Design review of a minibinder against a cyanobacterial anti-sigma factor antagonist

The target was an anti-sigma factor antagonist from Cyanophyceae, possibly one domain of the protein.

Target sequence: MIKVIELSGILDGTQVDAFHQQIGEALETGASVILVDLEKVTFMDSSGLGALASAHKKVRAAGKRLSFCSIGEQVKILFELTSMDQVFEVFPNREAFDQTVLSGAVS

Starting binder: RRRAMERFVDRQERRVRRLPIDDPRTRRALYDLIDELRAFAAALDDDDDDDDDDDESEGISYILDNFYDLRAAAQ

Backbone model:
């Protein structure tokens, strides 16, 4: 039901294909919510941002939910610059995401 | 929707100019992104020059639909 994808290091153009493959596999296995955990990502460029935006579009087109968590300051700046912070659902950490899922399930 | 994209890019450039960014790699990435968005806007096909009202939300959606998909295809 929930799939967590952990990225690490530098999120740039060299990581795009691998990331999109992980997204596609999560959707094929029937995930209804995908969480992208960015805690270990130390730097992202415009190609990395594009990969996240394309994945968001793809997951929404499948009728599913994509969320992010634990973004560092550098990633946060890129999100804010492109107004992706108004589009992407971002949690401060994995625990906050988990609390939202538990709250929705109980309600 | 070149006009909506140009307004969005101009606003984002003003945001970058106000940010106190000390890390040179981050600063370069942000200005590179601004340059890419501006070049994308300049290359947009203006076959239909409508002045739509709410270009902020549509601008963001348009970027997701067109800019990032085009970059992926251009590889």

All structures and outcomes here were computed by a predictive model, and none was measured in an experiment.

The first design made the binder mutations R25K/L30H/E36F, all in helix 2. R25 had rested against target F43, L30 against target I77 and L78, and E36 had hydrogen-bonded to target S46. The design came out behind the start in the prediction, so the start remained the template, the best design so far. The model could not place the variant reliably. A polar histidine facing two aliphatic side chains was one plausible cost.

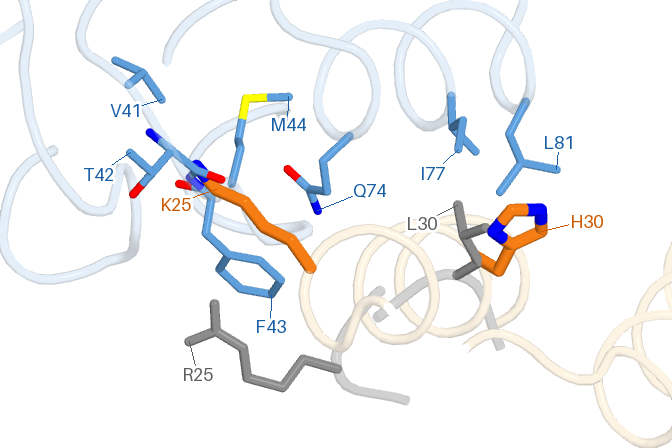
L30H and R25K laid onto the earlier pose near target F43, Q74, I77 and L81, with old side chains gray, new ones orange and target residues blue. In every panel, a dashed line is a polar contact in that particular model; the text counts only contacts that most of the models share.

F8Y/R25G/I60K altered one residue in each helix, where F8 had touched target T82, R25 target F43 and I60 target S83. By the model, this design was less likely to bind than the template. No dependable pose emerged. Glycine may have loosened helix 2, and the other two mutations brought polar groups to nonpolar positions.

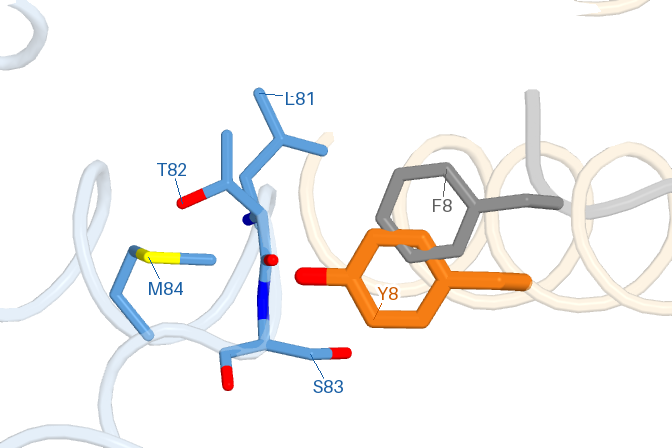
F8Y laid onto the earlier pose, beside target L81, T82, S83 and M84.

Q12H/R15S changed helix 1, where Q12 had lain against target L81 and R15 had hydrogen-bonded to the backbone of target E80. The prediction put the pair behind the template and left its placement uncertain. Serine was probably too short to reach that backbone, although the histidine could also have contributed.

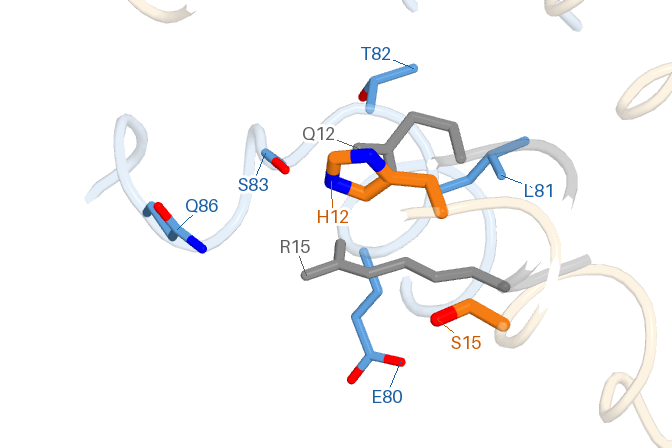
Q12H and R15S laid onto the earlier pose, near target E80 and L81.

In L33H/R71Q, the old leucine had sat among target S46, L81 and T82, and the arginine had hydrogen-bonded to target S47. The design fell behind in the prediction, with no clear binding mode. Burying a polar ring beside target L81 may have been unfavorable.

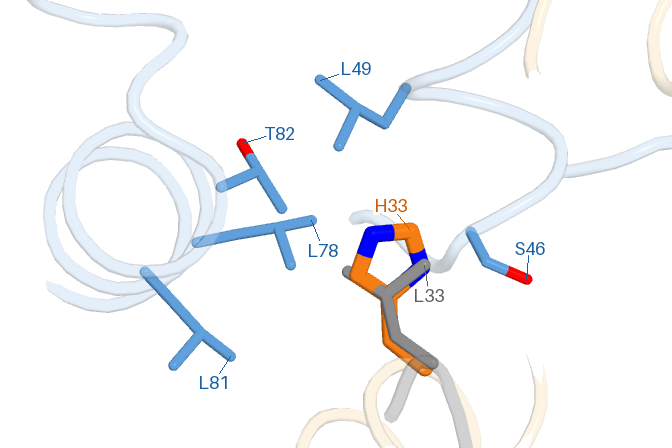
L33H with target S46, L49, L78, L81 and T82.

F8L/R15E replaced the ring that met target T82 and the arginine that bonded to the backbone of target E80. The model judged it less likely to bind and gave no trustworthy pose. Glutamate cannot normally donate that hydrogen bond, and its charge may have repelled target E80. The effect of the smaller residue at binder position 8 could not be separated out.

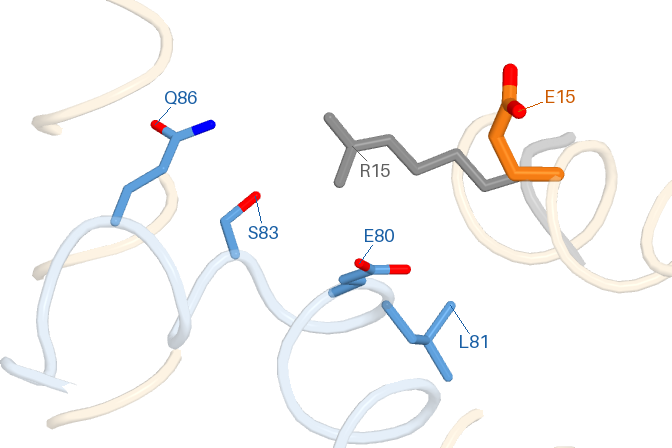
R15E near target E80, L81, S83 and Q86.

I60V/D65Y changed helix 3, where I60 had leaned on target S83 and D65 had only grazed target K57. This design came out ahead in the prediction and became the template. The pose shifted, and Y65 nestled among target A53, H56, K57, M84, V87 and F88, hydrogen-bonding to H56 and the backbone of K57. V60 hardly reached target S83, but binder S61 now met it, while binder F8 gained target L81 and binder L64 gained target T82. Tyrosine plausibly suited this site by offering a ring to its nonpolar residues and a hydroxyl to its polar groups, though neither mutation was tested alone.

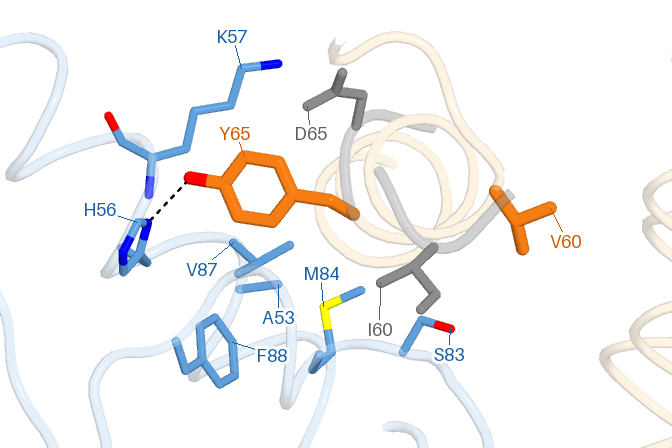
D65Y and I60V, with the old binder laid onto the new pose, among target A53, H56, K57, S83, M84, V87 and F88.

Q12Y/L33M/E36M was built on that template. Q12 had contacted target L81, L33 target L81 and T82, and E36 had bonded to target S46. The result was less likely to bind, by the model, and its contacts could not be assigned. Reshaped packing around target L81 or loss of the hydrogen-bonding carboxylate could have been responsible.

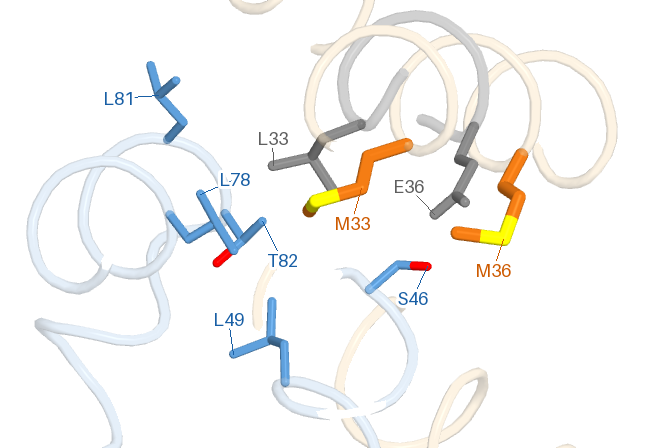
L33M and E36M beside target S46, L49, L78, L81 and T82.

R25Y/E36N/V60N exchanged the residues that lay on target F43, bonded to target S46 and brushed target S83, respectively. It trailed the template in the prediction and had no settled pose. Asparagine favors helices less than glutamate does and has a shorter reach, which offered one possible explanation.

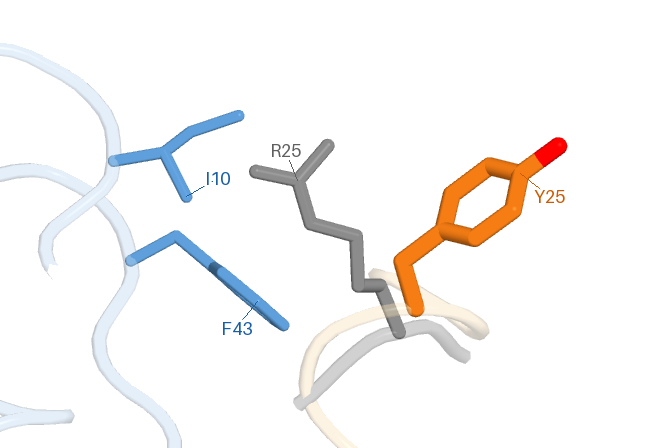
R25Y with target I10 and F43.

Y68F removed the hydroxyl from a helix 3 ring that lay against target L49, G50 and T82. The design came out about level in the prediction, and the template was kept. F68 touched the same residues, suggesting that the ring did the packing and the hydroxyl added little.

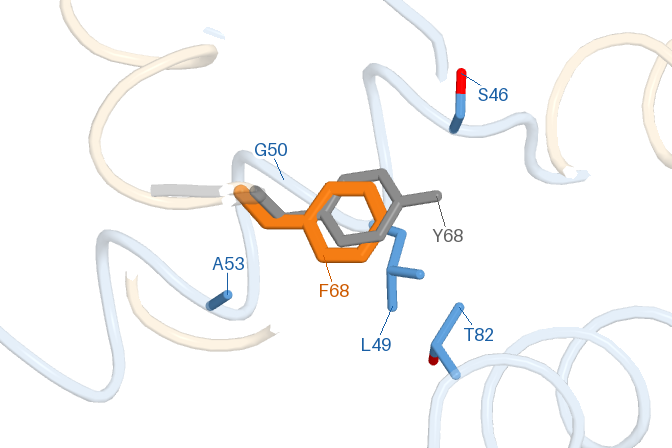
Y68F beside target L49, G50 and T82.

Next came V16F/R25H/V60Q. V16 had met target L81, R25 target F43, and V60 had been at the fringe of target S83. The model placed this design behind the template without finding a convincing complex. Phenylalanine may have crowded target L81, but the cause remained unresolved.

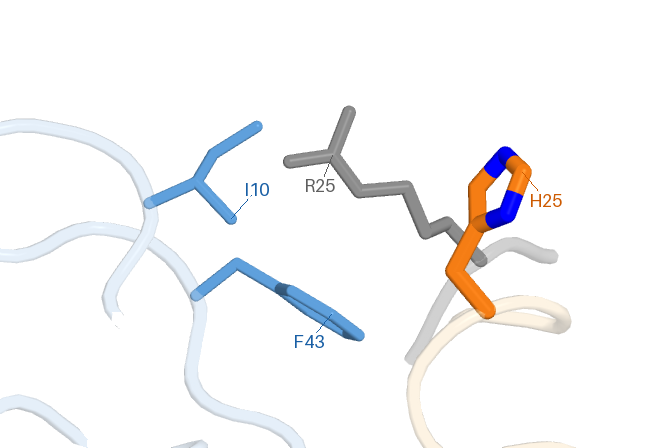
R25H with target I10 and F43.

T26S/L64H changed the threonine next to target Q74 and the leucine against target T82. Binding became less likely, by the model, and no reliable pose was found. Serine gave up a methyl group and histidine made a nonpolar contact more polar, either of which might have impaired packing.

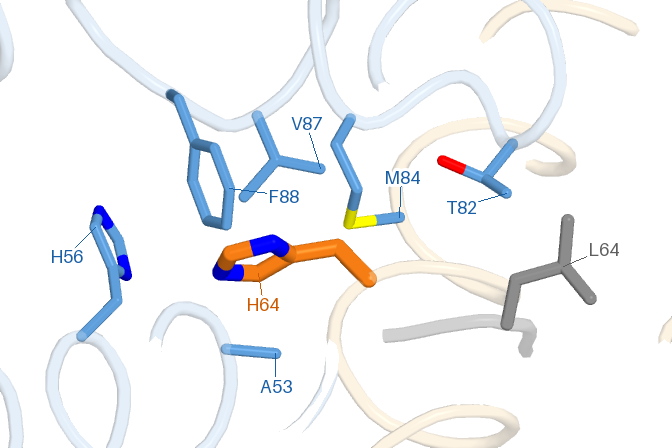
L64H laid onto the earlier pose, near target A53, T82 and M84.

In L30Y/R71K, the leucine had touched target I77 and L78, and the arginine had hydrogen-bonded to target S46 in the template's pose. The pair moved ahead in the prediction and was carried forward. Y30 lay along target Q74, I77 and L81 and hydrogen-bonded to the backbone of Q74, while K71 only skimmed target S46 and S47. Binder R15 gained packing against target E80, and binder S61 traded packing for a hydrogen bond with target S83. Binder F8 lost target T82, and binder E36 lost its bond to target S46. Tyrosine may have helped by covering the nonpolar surface while reaching a backbone partner, though its share could not be separated from the lysine's.

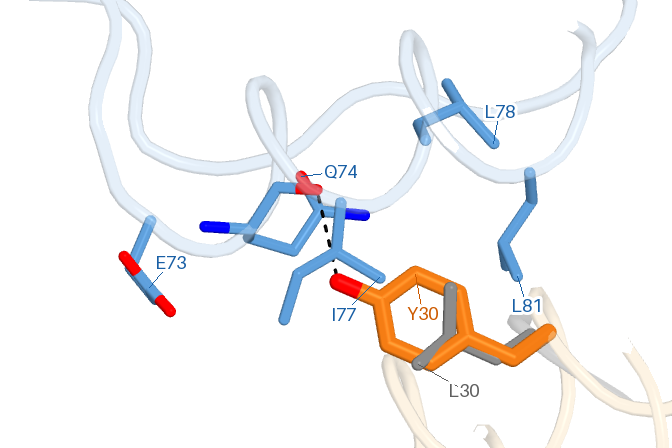
L30Y with target Q74, I77, L78 and L81.

Q12L/Y68F altered the glutamine on target L81 and the tyrosine on target L49, G50 and T82. It came out behind the new template in the prediction. L12 still touched target L81, and F68 kept its partners and added target S46. Binder F8 and L33 both lost target L81, however, and binder Y30 no longer packed against target Q74. In exchange, binder F8, R15 and E36 gained target T82, L81 and S46, respectively. Since Y68F alone had been neutral on the previous template, Q12L was the likelier cause, perhaps by rearranging its neighbors.

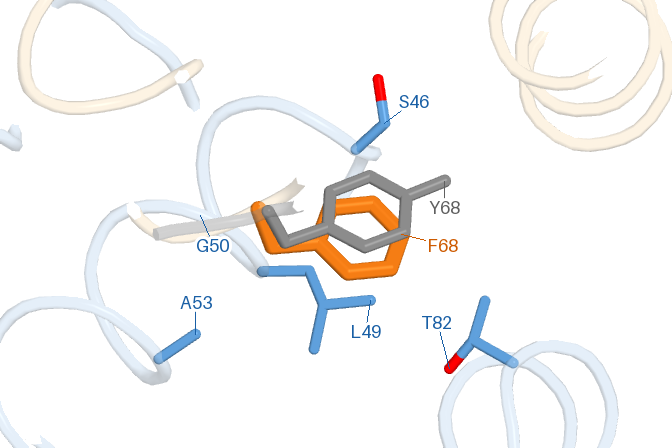
Y68F among target S46, L49, G50, A53 and T82.

E6L/D32R/Y68F combined the same ring change, over target L49, G50 and T82, with mutations at two positions lacking steady target contact. The model found this design more likely to bind, and it became the template. L6 and R32 made no lasting contact either. F68 kept target L49 and T82 but lost G50, and binder E36 regained its bond to target S46. These contacts did not clearly explain the gain. Removing two acidic residues might have acted through the binder's charge or helix stability.

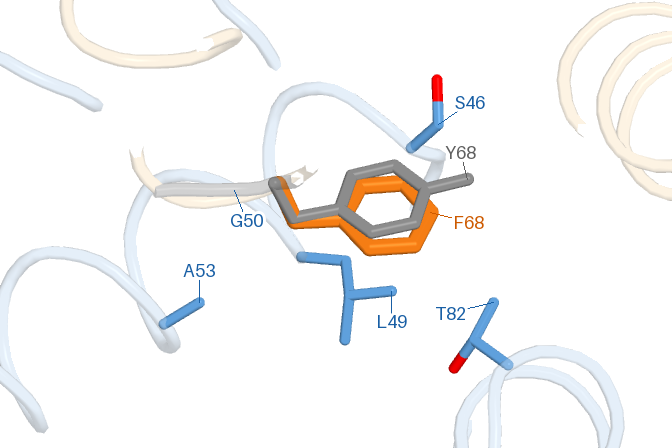
Y68F shown with target S46, L49, G50 and T82.

Q12R/L37Q changed two binder residues near target L81, which Q12 had pressed against and L37 had scarcely reached. The design fell far behind in the prediction, with no credible pose. A charge beside target L81 may have been costly, and glutamine at binder position 37 may have disturbed the binder's own packing.

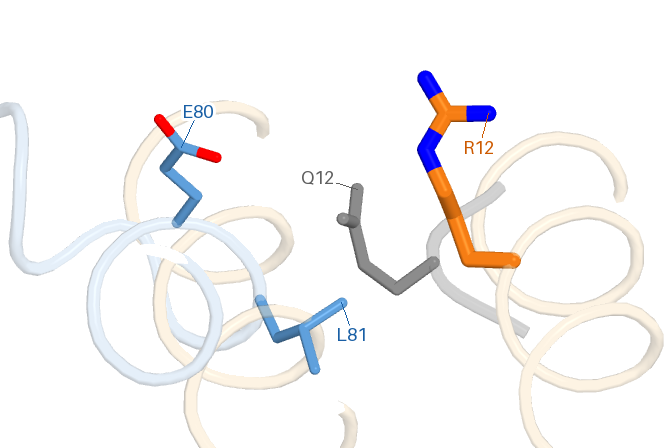
Q12R laid onto the earlier pose, beside target E80 and L81.

Q12I/E36M/L64A replaced the partners of target L81, S46 and T82, respectively. By the model, it was far less likely to bind and could not be positioned with confidence. Alanine probably left a gap over target T82, methionine could not reproduce the glutamate's hydrogen bond, and isoleucine changed the shape facing target L81. Any of these could have mattered.

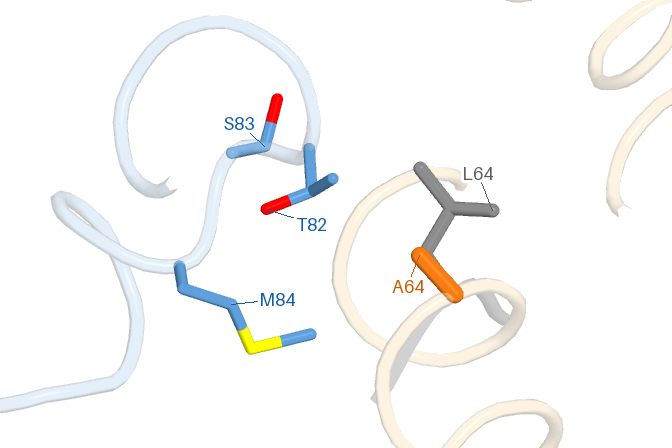
L64A with target T82, S83 and M84.

L64F, on its own, enlarged a side chain resting on target T82. The prediction put it behind the template. F64 still met target T82, but binder S61 exchanged its hydrogen bond to target S83 for packing, binder Y65 lost target F88, and binder D69 stopped packing against target S54. Binder L37 gained target T82 and binder F68 gained target G50. The ring seemed too bulky to fit without unsettling nearby helix 3 contacts.

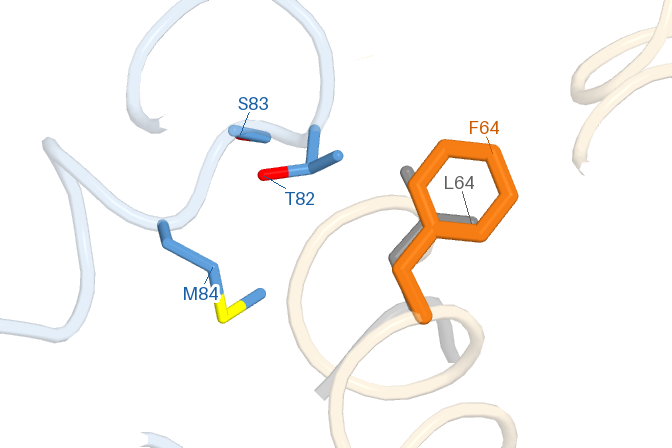
L64F with target T82, S83 and M84.

R1P changed the binder's first residue, which sat in a loop without steady target contact. This design came out ahead in the prediction and was adopted as the template. P1 made no steady contact either, so the interface gave no explanation. Proline often suits the position just before a helix, which may have helped.

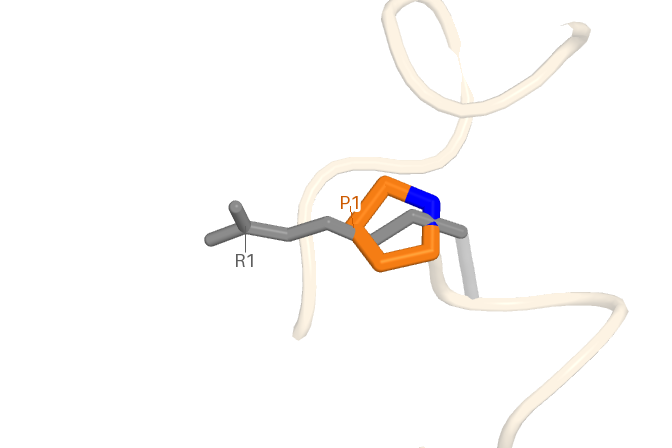
R1P, with no target residue close enough to be drawn.

Q12R/L37Q was then tried on the template carrying P1, where Q12 still lay against target L81 and L37 only grazed it. Once more the pair was far less likely to bind, by the model, and yielded no dependable pose. The repeat suggested that this region tolerated added charge or polarity poorly, without showing which mutation mattered more.

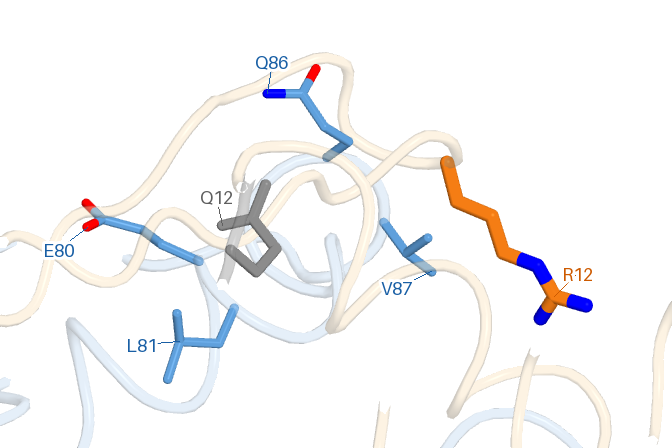
Q12R laid onto the earlier pose, near target E80, L81, Q86 and V87.

The best design overall carried R1P/E6L/L30Y/D32R/I60V/D65Y/Y68F/R71K. It came out far ahead of the start in the prediction, with a confidently modelled interface.

Final binder: PRRAMLRFVDRQERRVRRLPIDDPRTRRAYYRLIDELRAFAAALDDDDDDDDDDDESEGVSYILYNFFDLKAAAQ

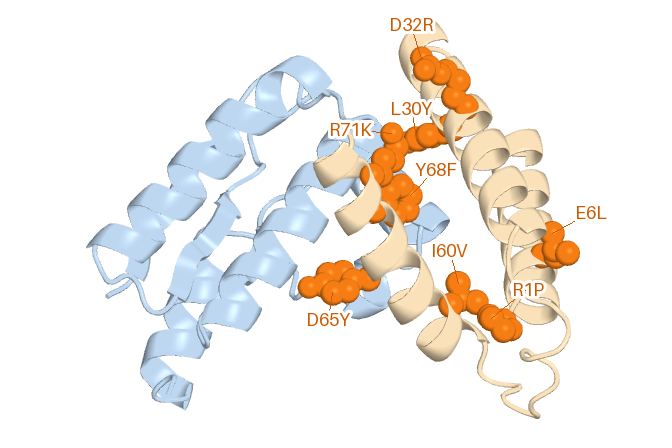
The whole final complex, with the target pale blue, the binder pale orange and the side chains that differ from the start as orange spheres.

The predictions favored a binder that covered target I77, L78, L81 and T82 with largely nonpolar side chains, here F8, V16, L19, Y30, L33 and L64. Two tyrosines combined packing with hydrogen bonds: binder Y30 at the backbone of target Q74, and binder Y65 in the site lined by target A53, H56, K57, M84, V87 and F88. Each arrived with a second mutation, so their importance was inferred. At binder position 68, either tyrosine or phenylalanine served against target L49 and T82. Around these, the favored design paired binder R15 with target E80 and binder D69 with target K57 in salt bridges, hydrogen-bonded binder S61 to target S83, and laid binder R25 on target F43. It also bonded binder E36 to target S46, although one design had improved while losing that bond.

The predictions disfavored phenylalanine in place of leucine at binder position 64, and every design that replaced binder Q12, R15, R25 or E36. They also went against designs with histidine at binder positions 30, 33 or 64, and strongly against Q12R/L37Q and Q12I/E36M/L64A. Only L64F among these was tested alone, so the other cautions rested on combinations of mutations.